# Mutating an antibody against a bacterial thiamine-binding domain protein

The target is a bacterial protein containing a thiamine-binding protein domain, and the sequence used here may cover only one domain.

Target sequence: MKTIAQLTYIPLETHNPREKVQDLLEHLAQFDVQIEVGYLATTIIGHPDVVFEAIQELYKIMAVESSKFRFHVELLSPEAG

The binder is an antibody Fv, numbered sequentially along each chain.

Starting design: VH: QVQLQESGPGLVKPSETLSLTCTVSGFSVAYYFWHWVRQAPGKGLEWLGVIQLGGPAKYNTPFTSRLTISVDTSKNQFSLKLSSVTAADTAVYYCARLSVSTGPHWGQGTLVTVSS VL: EIVLTQSPDFQSVTPKEKVTITCRASQSVSYYLHWYQQKPDQSPKLLIKHASTLLSGIPSRFSGSGSGTDFTLTINSLEAEDAATYYCQQTWRLPWTFGQGTKLEIK

Predicted starting complex, target first:
Amino acid sequence: MKTIAQLTYIPLETHNPREKVQDLLEHLAQFDVQIEVGYLATTIIGHPDVVFEAIQELYKIMAVESSKFRFHVELLSPEAG
Amino acid sequence: QVQLQESGPGLVKPSETLSLTCTVSGFSVAYYFWHWVRQAPGKGLEWLGVIQLGGPAKYNTPFTSRLTISVDTSKNQFSLKLSSVTAADTAVYYCARLSVSTGPHWGQGTLVTVSS
Amino acid sequence: EIVLTQSPDFQSVTPKEKVTITCRASQSVSYYLHWYQQKPDQSPKLLIKHASTLLSGIPSRFSGSGSGTDFTLTINSLEAEDAATYYCQQTWRLPWTFGQGTKLEIK
């Protein structure tokens, strides 16, 4: 069973928004998910528990590193096999 | 199961380029972050760099001028080239997927000796 | 670059005793600090993730604690098979870094 999540991170108070997005995406290397980086969003695919762990951890990192941001998460229902 | 296997010459002459390839099975190289780590004899682990297809490679600071990491999706491999080697580059080289969620996957490691 | 400094570099330990290994980070890594075990001629093995979470299959005598800059790996009642080199690793910021290692030997 795999969950698909599309992620968009929008830092609101920074001189280098592209750099902050890149730094955040690099944290995905520590989660056991498939990653597809697009121009508009990043898609992650994996076991629901790991996908939600990644989402939660990214949010915590954003909260530590930025005072204001928007984090968009779109989830697709689980896919069997 | 995800499995990683390093391959390449075990002996490299000083000033030449060290070249290694990691063959990935059980998983597409296109979808994850892939790392190289080395360990000189009797020394600690040293992270070298990472690549993800579609993004730039990132290298540890001492290696930014000498190290290139690349991906070959047609062979499901990723590779390391380290130029201008010296005896200090003698080490066991590991390829790895370093996720901590369910545990990382390391290759077995391959010793590369830099000697004339 | 985030430097991880382990202490001690080397320790010779009597079986059944408690062992404590520390890792200090040059700047906060939150809880993104992990502990590896490496035996001779083997790849590193992850024991603890996120400072304190034991990986599946790791004996309960291993525990970890800390956050921010100061972290501790504890082995309660050392077994002979625990003779190895231990490394901390941070995944807060690239470049990812390892501590210099702590070698444990059995007396």

The site spans two target helices, one carrying Glu26, His27 and Gln30 and the other Glu57, Ile61 and Glu65, along with a loop from Phe31 to Val33 and the strand that follows. All structures and binding changes are computed rather than measured, with each outcome reflecting how a structure prediction model rates the variant's interface. Each step mutates the running best and is compared with it.

## Step 1: heavy-chain K58N

Heavy-chain Lys58, in CDR-H2, forms a salt bridge with target Glu26. With asparagine in its place, predicted affinity is about the same, and the mutation is not kept. Asn58 hardly reaches Glu26, which suggests that the salt bridge contributes little.

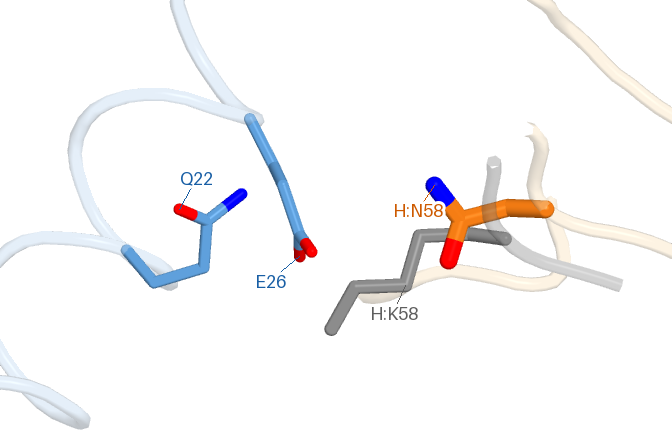
Heavy-chain K58N, with the old side chain in gray, the new one in orange, and target Gln22 and Glu26 in blue. In every panel, a dashed line is a polar contact in that particular model; the discussion ignores those that don't recur across predictions.

## Step 2: light-chain W92Q

Light-chain Trp92, in CDR-L3, lies against target His27, Ile61, Val64 and Glu65, and its backbone hydrogen-bonds to His27. Glutamine here is predicted to destabilize the complex greatly and is dropped. The model cannot place the variant reliably, but a flexible amide is probably a poor substitute for a broad ring bridging two helices.

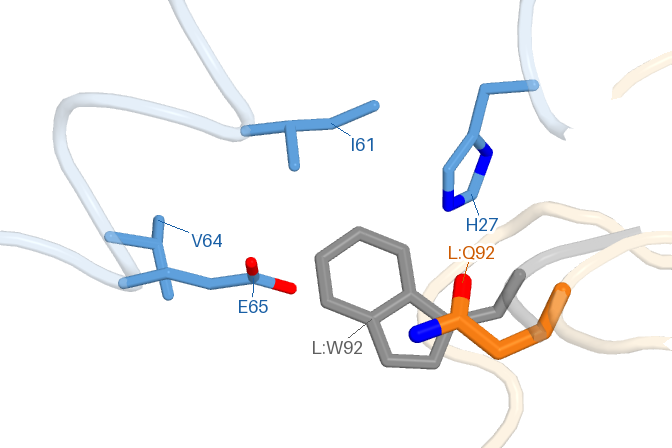
Light-chain W92Q beside target His27, Ile61, Val64 and Glu65.

## Step 3: light-chain T91D

Light-chain Thr91, also in CDR-L3, hydrogen-bonds to target Gln30 through both backbone and side chain. On mutation to aspartate, predicted affinity falls, so threonine stays. The new pose is uncertain. One plausible cost is stripping water from a carboxylate next to a neutral partner.

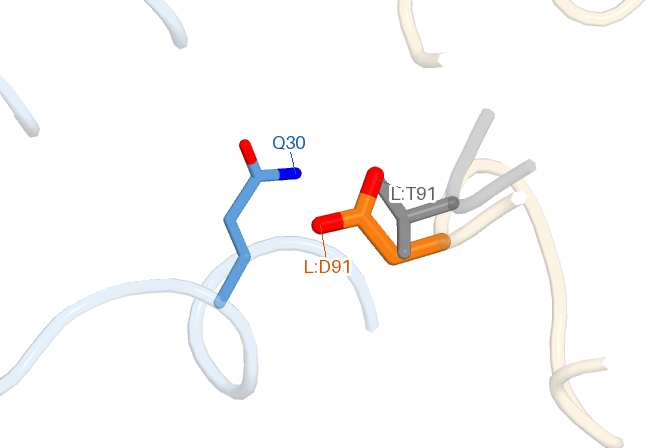
Light-chain T91D beside target Gln30.

## Step 4: heavy-chain S99R

Heavy-chain Ser99, in CDR-H3, rests against Phe31 and Asp32 of the target loop. Arginine is disfavored by the calculation and is set aside. No dependable pose emerges. Although its charge complements Asp32, arginine may be too long for this space.

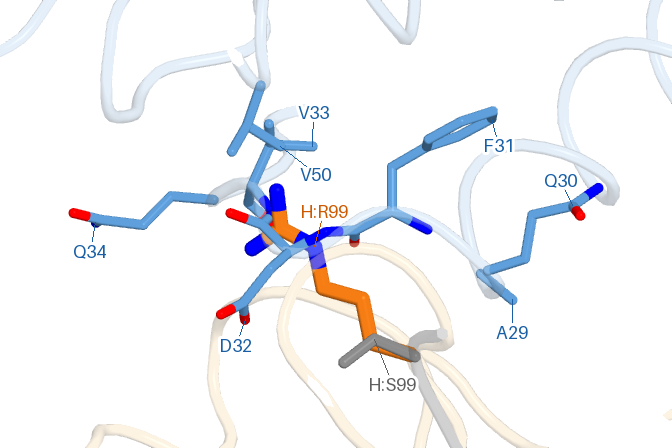
Heavy-chain S99R laid onto the earlier design's pose, near target Ala29 through Gln34 and Val50.

## Step 5: heavy-chain T102R

Further along CDR-H3, heavy-chain Thr102 hydrogen-bonds to target Asp32. When it becomes arginine, predicted affinity decreases sharply, and the running best stands. The variant's contacts cannot be trusted, but the result suggests that a short hydroxyl side chain meets Asp32 at a distance arginine cannot easily match.

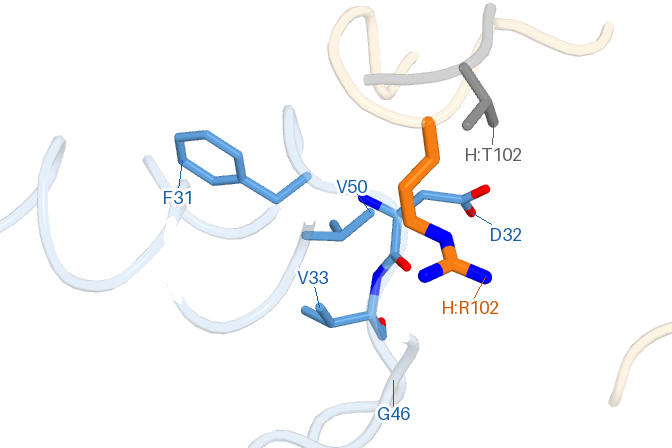
Heavy-chain T102R overlaid on the earlier design's pose, with target Phe31, Asp32, Val33, Gly46 and Val50.

## Step 6: heavy-chain R97H / light-chain W96T

Heavy-chain Arg97, in CDR-H3, forms a salt bridge with target Asp32, while light-chain Trp96, in CDR-L3, covers target Ala29 and Gln30. Changing them to histidine and threonine gives a variant far inferior by the score, and neither mutation is kept. Its binding geometry is unresolved. Losing either the charge pair or the large ring could matter, and this step cannot separate them.

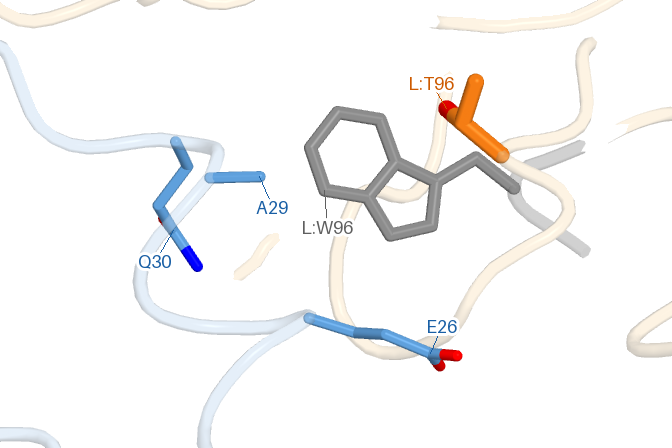
Light-chain W96T beside target Glu26, Ala29 and Gln30.

## Step 7: heavy-chain L98G

Heavy-chain Leu98, in CDR-H3, only grazes target Ala29 and Gln30. Glycine is predicted to destabilize the complex, so leucine remains. There is no reliable new pose, and such faint original contacts do not explain the loss. Leucine may support the shape of CDR-H3, which glycine would loosen.

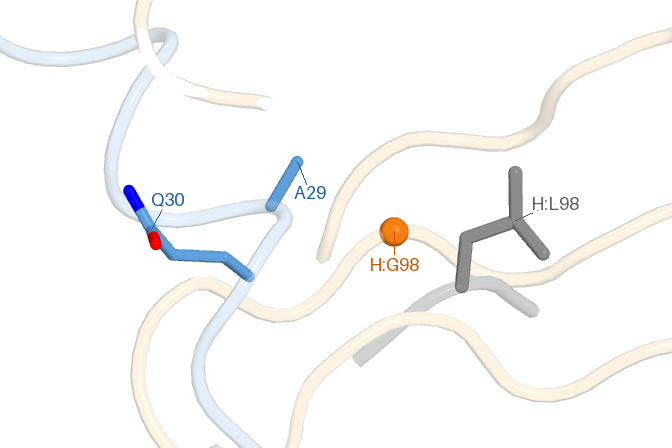
Heavy-chain L98G placed on the earlier design's pose, near target Ala29 and Gln30.

## Step 8: heavy-chain Y31F

Heavy-chain Tyr31, in CDR-H1, leans on target Gln34 and shares a backbone-to-backbone hydrogen bond with Ile35. Phenylalanine leaves predicted affinity essentially level and is not adopted. The ring still meets Gln34, while the Ile35 bond disappears and heavy-chain Thr102 gains a backbone bond to target Asp32. The tyrosine hydroxyl appears dispensable.

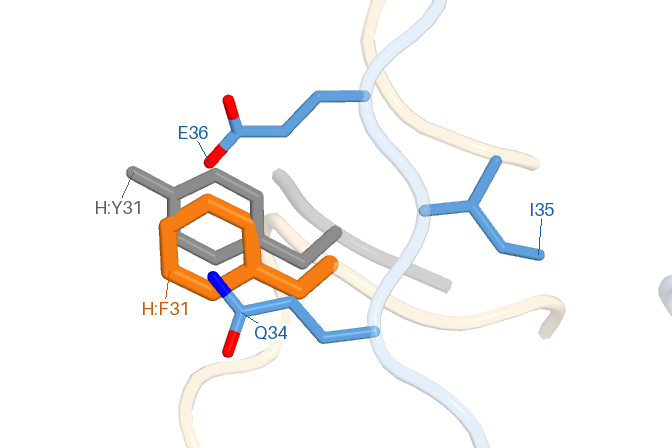
Heavy-chain Y31F alongside target Gln34, Ile35 and Glu36.

## Step 9: light-chain W92Y

Tyrosine now replaces light-chain Trp92, the ring spanning target His27, Ile61, Val64 and Glu65. The two are comparable by the score, and tryptophan stays.

Tyr92 keeps the backbone bond to His27 and trades the packing for a hydrogen bond to Glu65. Heavy-chain Gln52 and Ser99 gain bonds to the target backbone, though Ser99 stops packing against target Phe31. Taken with the glutamine result, this suggests that the position needs an aromatic ring but accepts more than one kind.

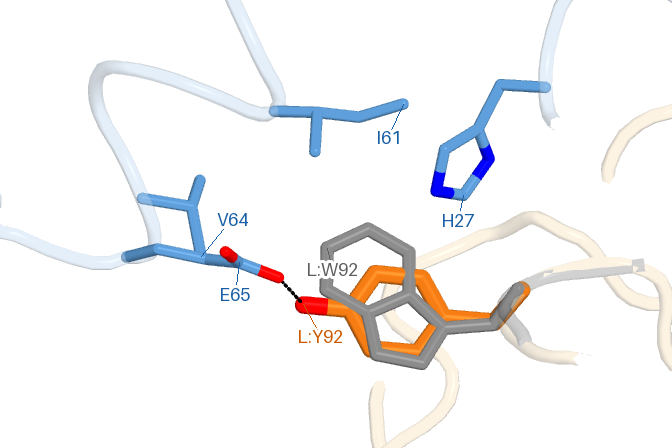
Light-chain W92Y with target His27, Ile61, Val64 and Glu65.

## Step 10: heavy-chain Y32Q

Heavy-chain Tyr32, in CDR-H1, sits against target Val33 and Gln34. With glutamine there, predicted affinity rises, and this variant becomes the running best.

Gln32 hydrogen-bonds to the backbone of target Phe31 and Val33. Elsewhere, heavy-chain Phe33 and light-chain Thr91 gain packing against target Glu26 and Gln30 respectively, and heavy-chain Thr102 adds a backbone bond to target Asp32. Loops often leave backbone groups unpaired, so an amide that can both donate and accept hydrogen bonds probably suits this spot better than a ring.

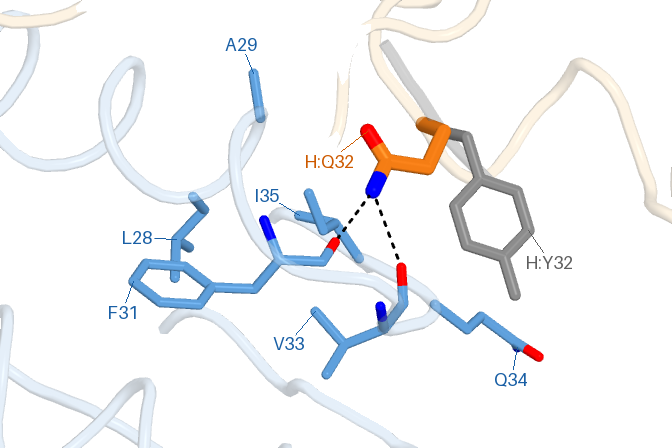
Heavy-chain Y32Q among target Leu28, Ala29, Phe31, Val33, Gln34 and Ile35.

## Step 11: heavy-chain S99N

In the running best, heavy-chain Ser99 touches target Gln30, Phe31 and Asp32 and hydrogen-bonds to Asp32. Asparagine is predicted to stabilize the complex greatly and is carried forward.

Asn99 touches the same residues without that hydrogen bond. Its heavy-chain neighbors adjust: Gln32 reaches target Ile35, Ser101 shifts its packing from target Asp32 to Phe31, and Thr102 exchanges its backbone bond to Asp32 for packing. These contacts do not readily explain so large a gain. Asparagine may fill the space better than serine without the bulk of arginine, although arginine was tried before Y32Q.

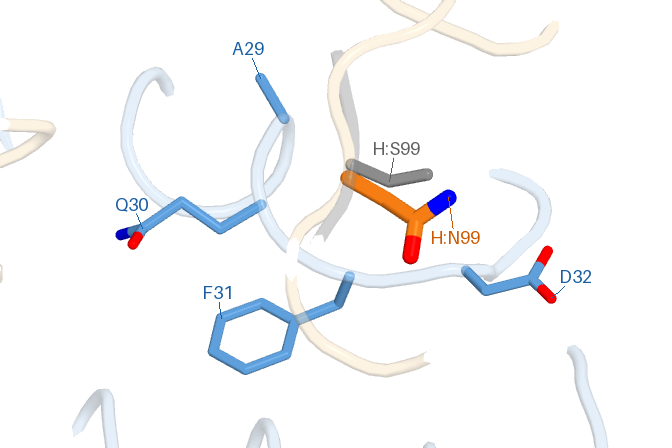
Heavy-chain S99N next to target Ala29, Gln30, Phe31 and Asp32.

## Step 12: heavy-chain Q52L/G55R

In CDR-H2, heavy-chain Gln52 just brushes target Ile35 and Val37, and heavy-chain Gly55 makes no lasting contact. They become leucine and arginine. The pair is favored by the calculation, and both join the running best.

Leu52 remains marginal, whereas Arg55 hydrogen-bonds to target Gln22 and lies along Leu25. Heavy-chain Phe33 gains packing with target Leu28, and light-chain Tyr31 loses packing with target Lys60. Arginine's reach to the helix is a plausible explanation, but neither mutation is tested alone.

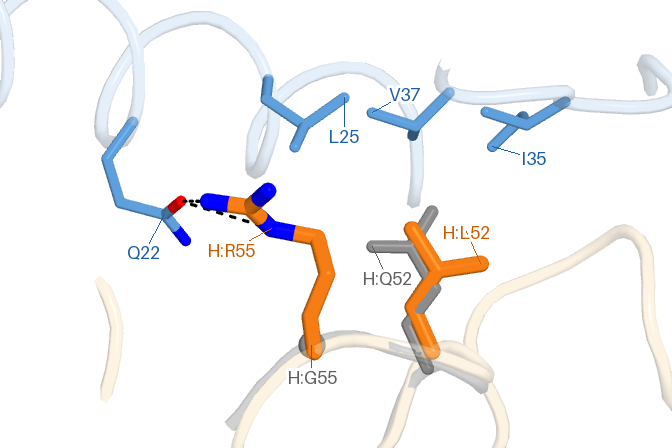
Heavy-chain Q52L/G55R with target Gln22, Leu25, Ile35 and Val37.

## Step 13: heavy-chain F27I / light-chain Y31A

Heavy-chain Phe27, in CDR-H1, contacts target Gln34. Light-chain Tyr31, in CDR-L1, rests on target Glu57 and hydrogen-bonds to it and to Lys60. With isoleucine and alanine in their places, predicted affinity decreases, and both are discarded.

Neither new residue holds a target contact. Heavy-chain Gln32 also loses its bond to target Phe31 and its packing with Ile35, and heavy-chain Phe33 loses target Glu26. The smaller side chains probably leave gaps, though the cost cannot be assigned to either.

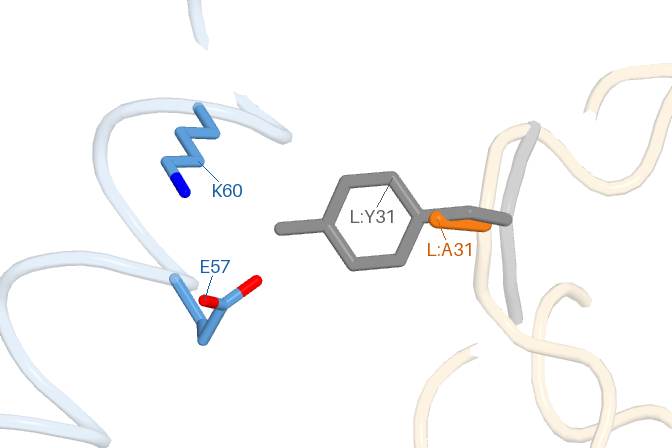
Light-chain Y31A opposite target Glu57 and Lys60.

## Step 14: light-chain W96V

Light-chain Trp96, which covers target Ala29 and Gln30, changes on its own to valine. The variant is inferior by the score, so tryptophan is retained. Val96 makes no consistent contact with the target, suggesting that hydrophobicity without reach is insufficient. The same could apply to threonine in step 6.

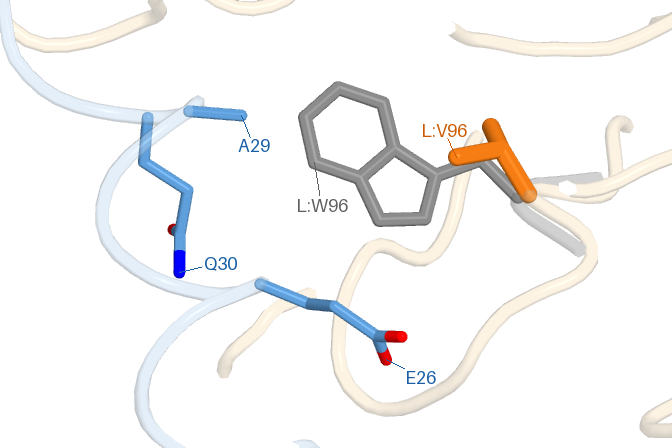
Light-chain W96V near target Glu26, Ala29 and Gln30.

## Step 15: heavy-chain L52M

Heavy-chain Leu52 lies at the fringe of target Ile35 and Val37. Methionine makes little difference to predicted affinity, and leucine stays. Met52 settles against Ile35 and heavy-chain Arg55 gains a salt bridge with target Glu26, but heavy-chain Phe33 loses packing with target Leu25 and Leu28. These and other shifts may cancel out.

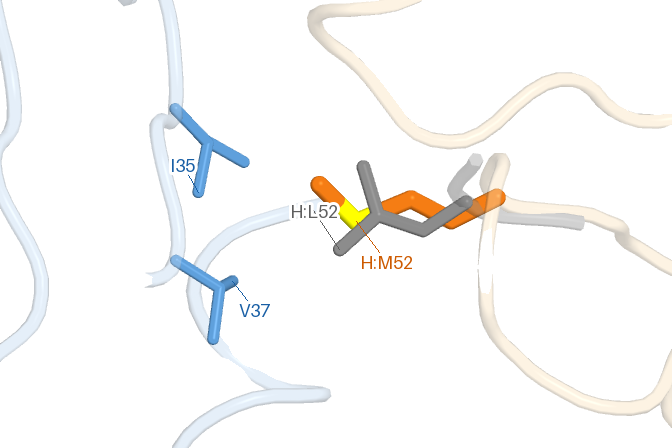
Heavy-chain L52M beside target Ile35 and Val37.

## Step 16: heavy-chain R55H/S101R

Heavy-chain Arg55 engages target Gln22 and Leu25, while heavy-chain Ser101 touches target Phe31 and hydrogen-bonds to the backbone of Gln30 and Asp32. Mutating them to histidine and arginine is predicted to destabilize the complex, and the pair is dropped.

His55 contacts target Gln22 and hydrogen-bonds to Glu26. Arg101 leaves the loop for target Val50 and a salt bridge with Glu53, while light-chain Lys49 loses its own bridge to Glu53. The variant may thus sacrifice loop contacts merely to swap one charge pair for another, although His55 could also contribute to the loss.

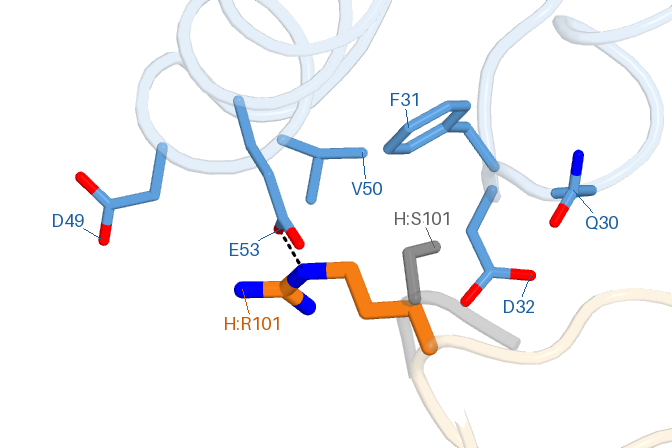
Heavy-chain S101R among target Gln30, Phe31, Asp32, Asp49, Val50 and Glu53.

## Step 17: light-chain Y31K

Light-chain Tyr31, hydrogen-bonded to target Glu57 and Lys60, becomes lysine. The calculation shows no clear preference, so the running best is unchanged. Lys31 forms a salt bridge with Glu57 but sits close to the positive Lys60, and the repulsion probably offsets the attraction.

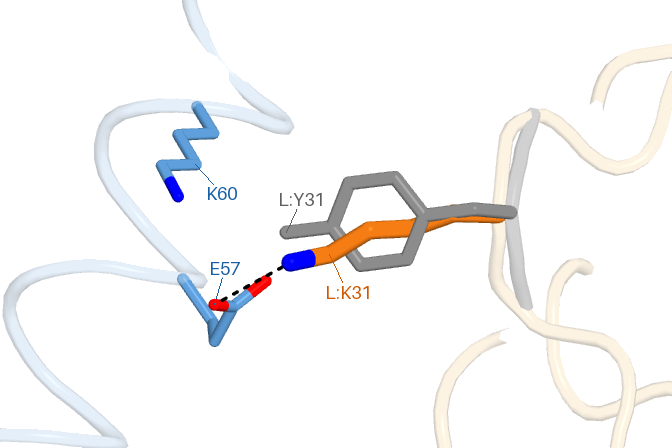
Light-chain Y31K facing target Glu57 and Lys60.

## The final design

The overall best carries heavy-chain Y32Q/Q52L/G55R/S99N with the light chain unchanged. It is far superior to the start by the score, and its interface is predicted with confidence.

Final design: VH: QVQLQESGPGLVKPSETLSLTCTVSGFSVAYQFWHWVRQAPGKGLEWLGVILLGRPAKYNTPFTSRLTISVDTSKNQFSLKLSSVTAADTAVYYCARLNVSTGPHWGQGTLVTVSS VL: EIVLTQSPDFQSVTPKEKVTITCRASQSVSYYLHWYQQKPDQSPKLLIKHASTLLSGIPSRFSGSGSGTDFTLTINSLEAEDAATYYCQQTWRLPWTFGQGTKLEIK

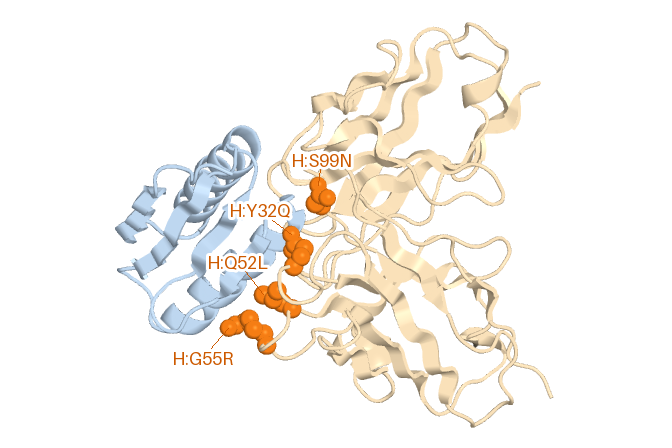
The final complex, with the target in pale blue, the binder in pale orange, and side chains that differ from the start as orange spheres.

## What this target wants from a binder

Around target Gln30 to Val33, the predictions favor modestly sized polar side chains: glutamine at heavy-chain 32 to bond with the backbone, asparagine at heavy-chain 99, and threonine at heavy-chain 102 and light-chain 91. Heavy-chain Arg97 and Ser101 also hold this stretch, though they are mutated only in pairs, and heavy-chain Leu98 may provide support.

On the helices, the predictions favor large rings, with tryptophan or tyrosine at light-chain 92 and tryptophan at light-chain 96. Heavy-chain Phe33 packs broadly here but is never varied. Heavy-chain Leu52 and Arg55 are favored together. There is latitude at heavy-chain 31, 52 and 58 and light-chain 31, where single mutations leave predicted affinity about level.

The calculations argue against arginine at heavy-chain 99 or 102 despite the nearby target Asp32, aspartate at light-chain 91, glycine at heavy-chain 98, and smaller nonaromatic replacements for the CDR-L3 tryptophans. At this site, they appear to reward close fit and backbone hydrogen bonds more consistently than added charge.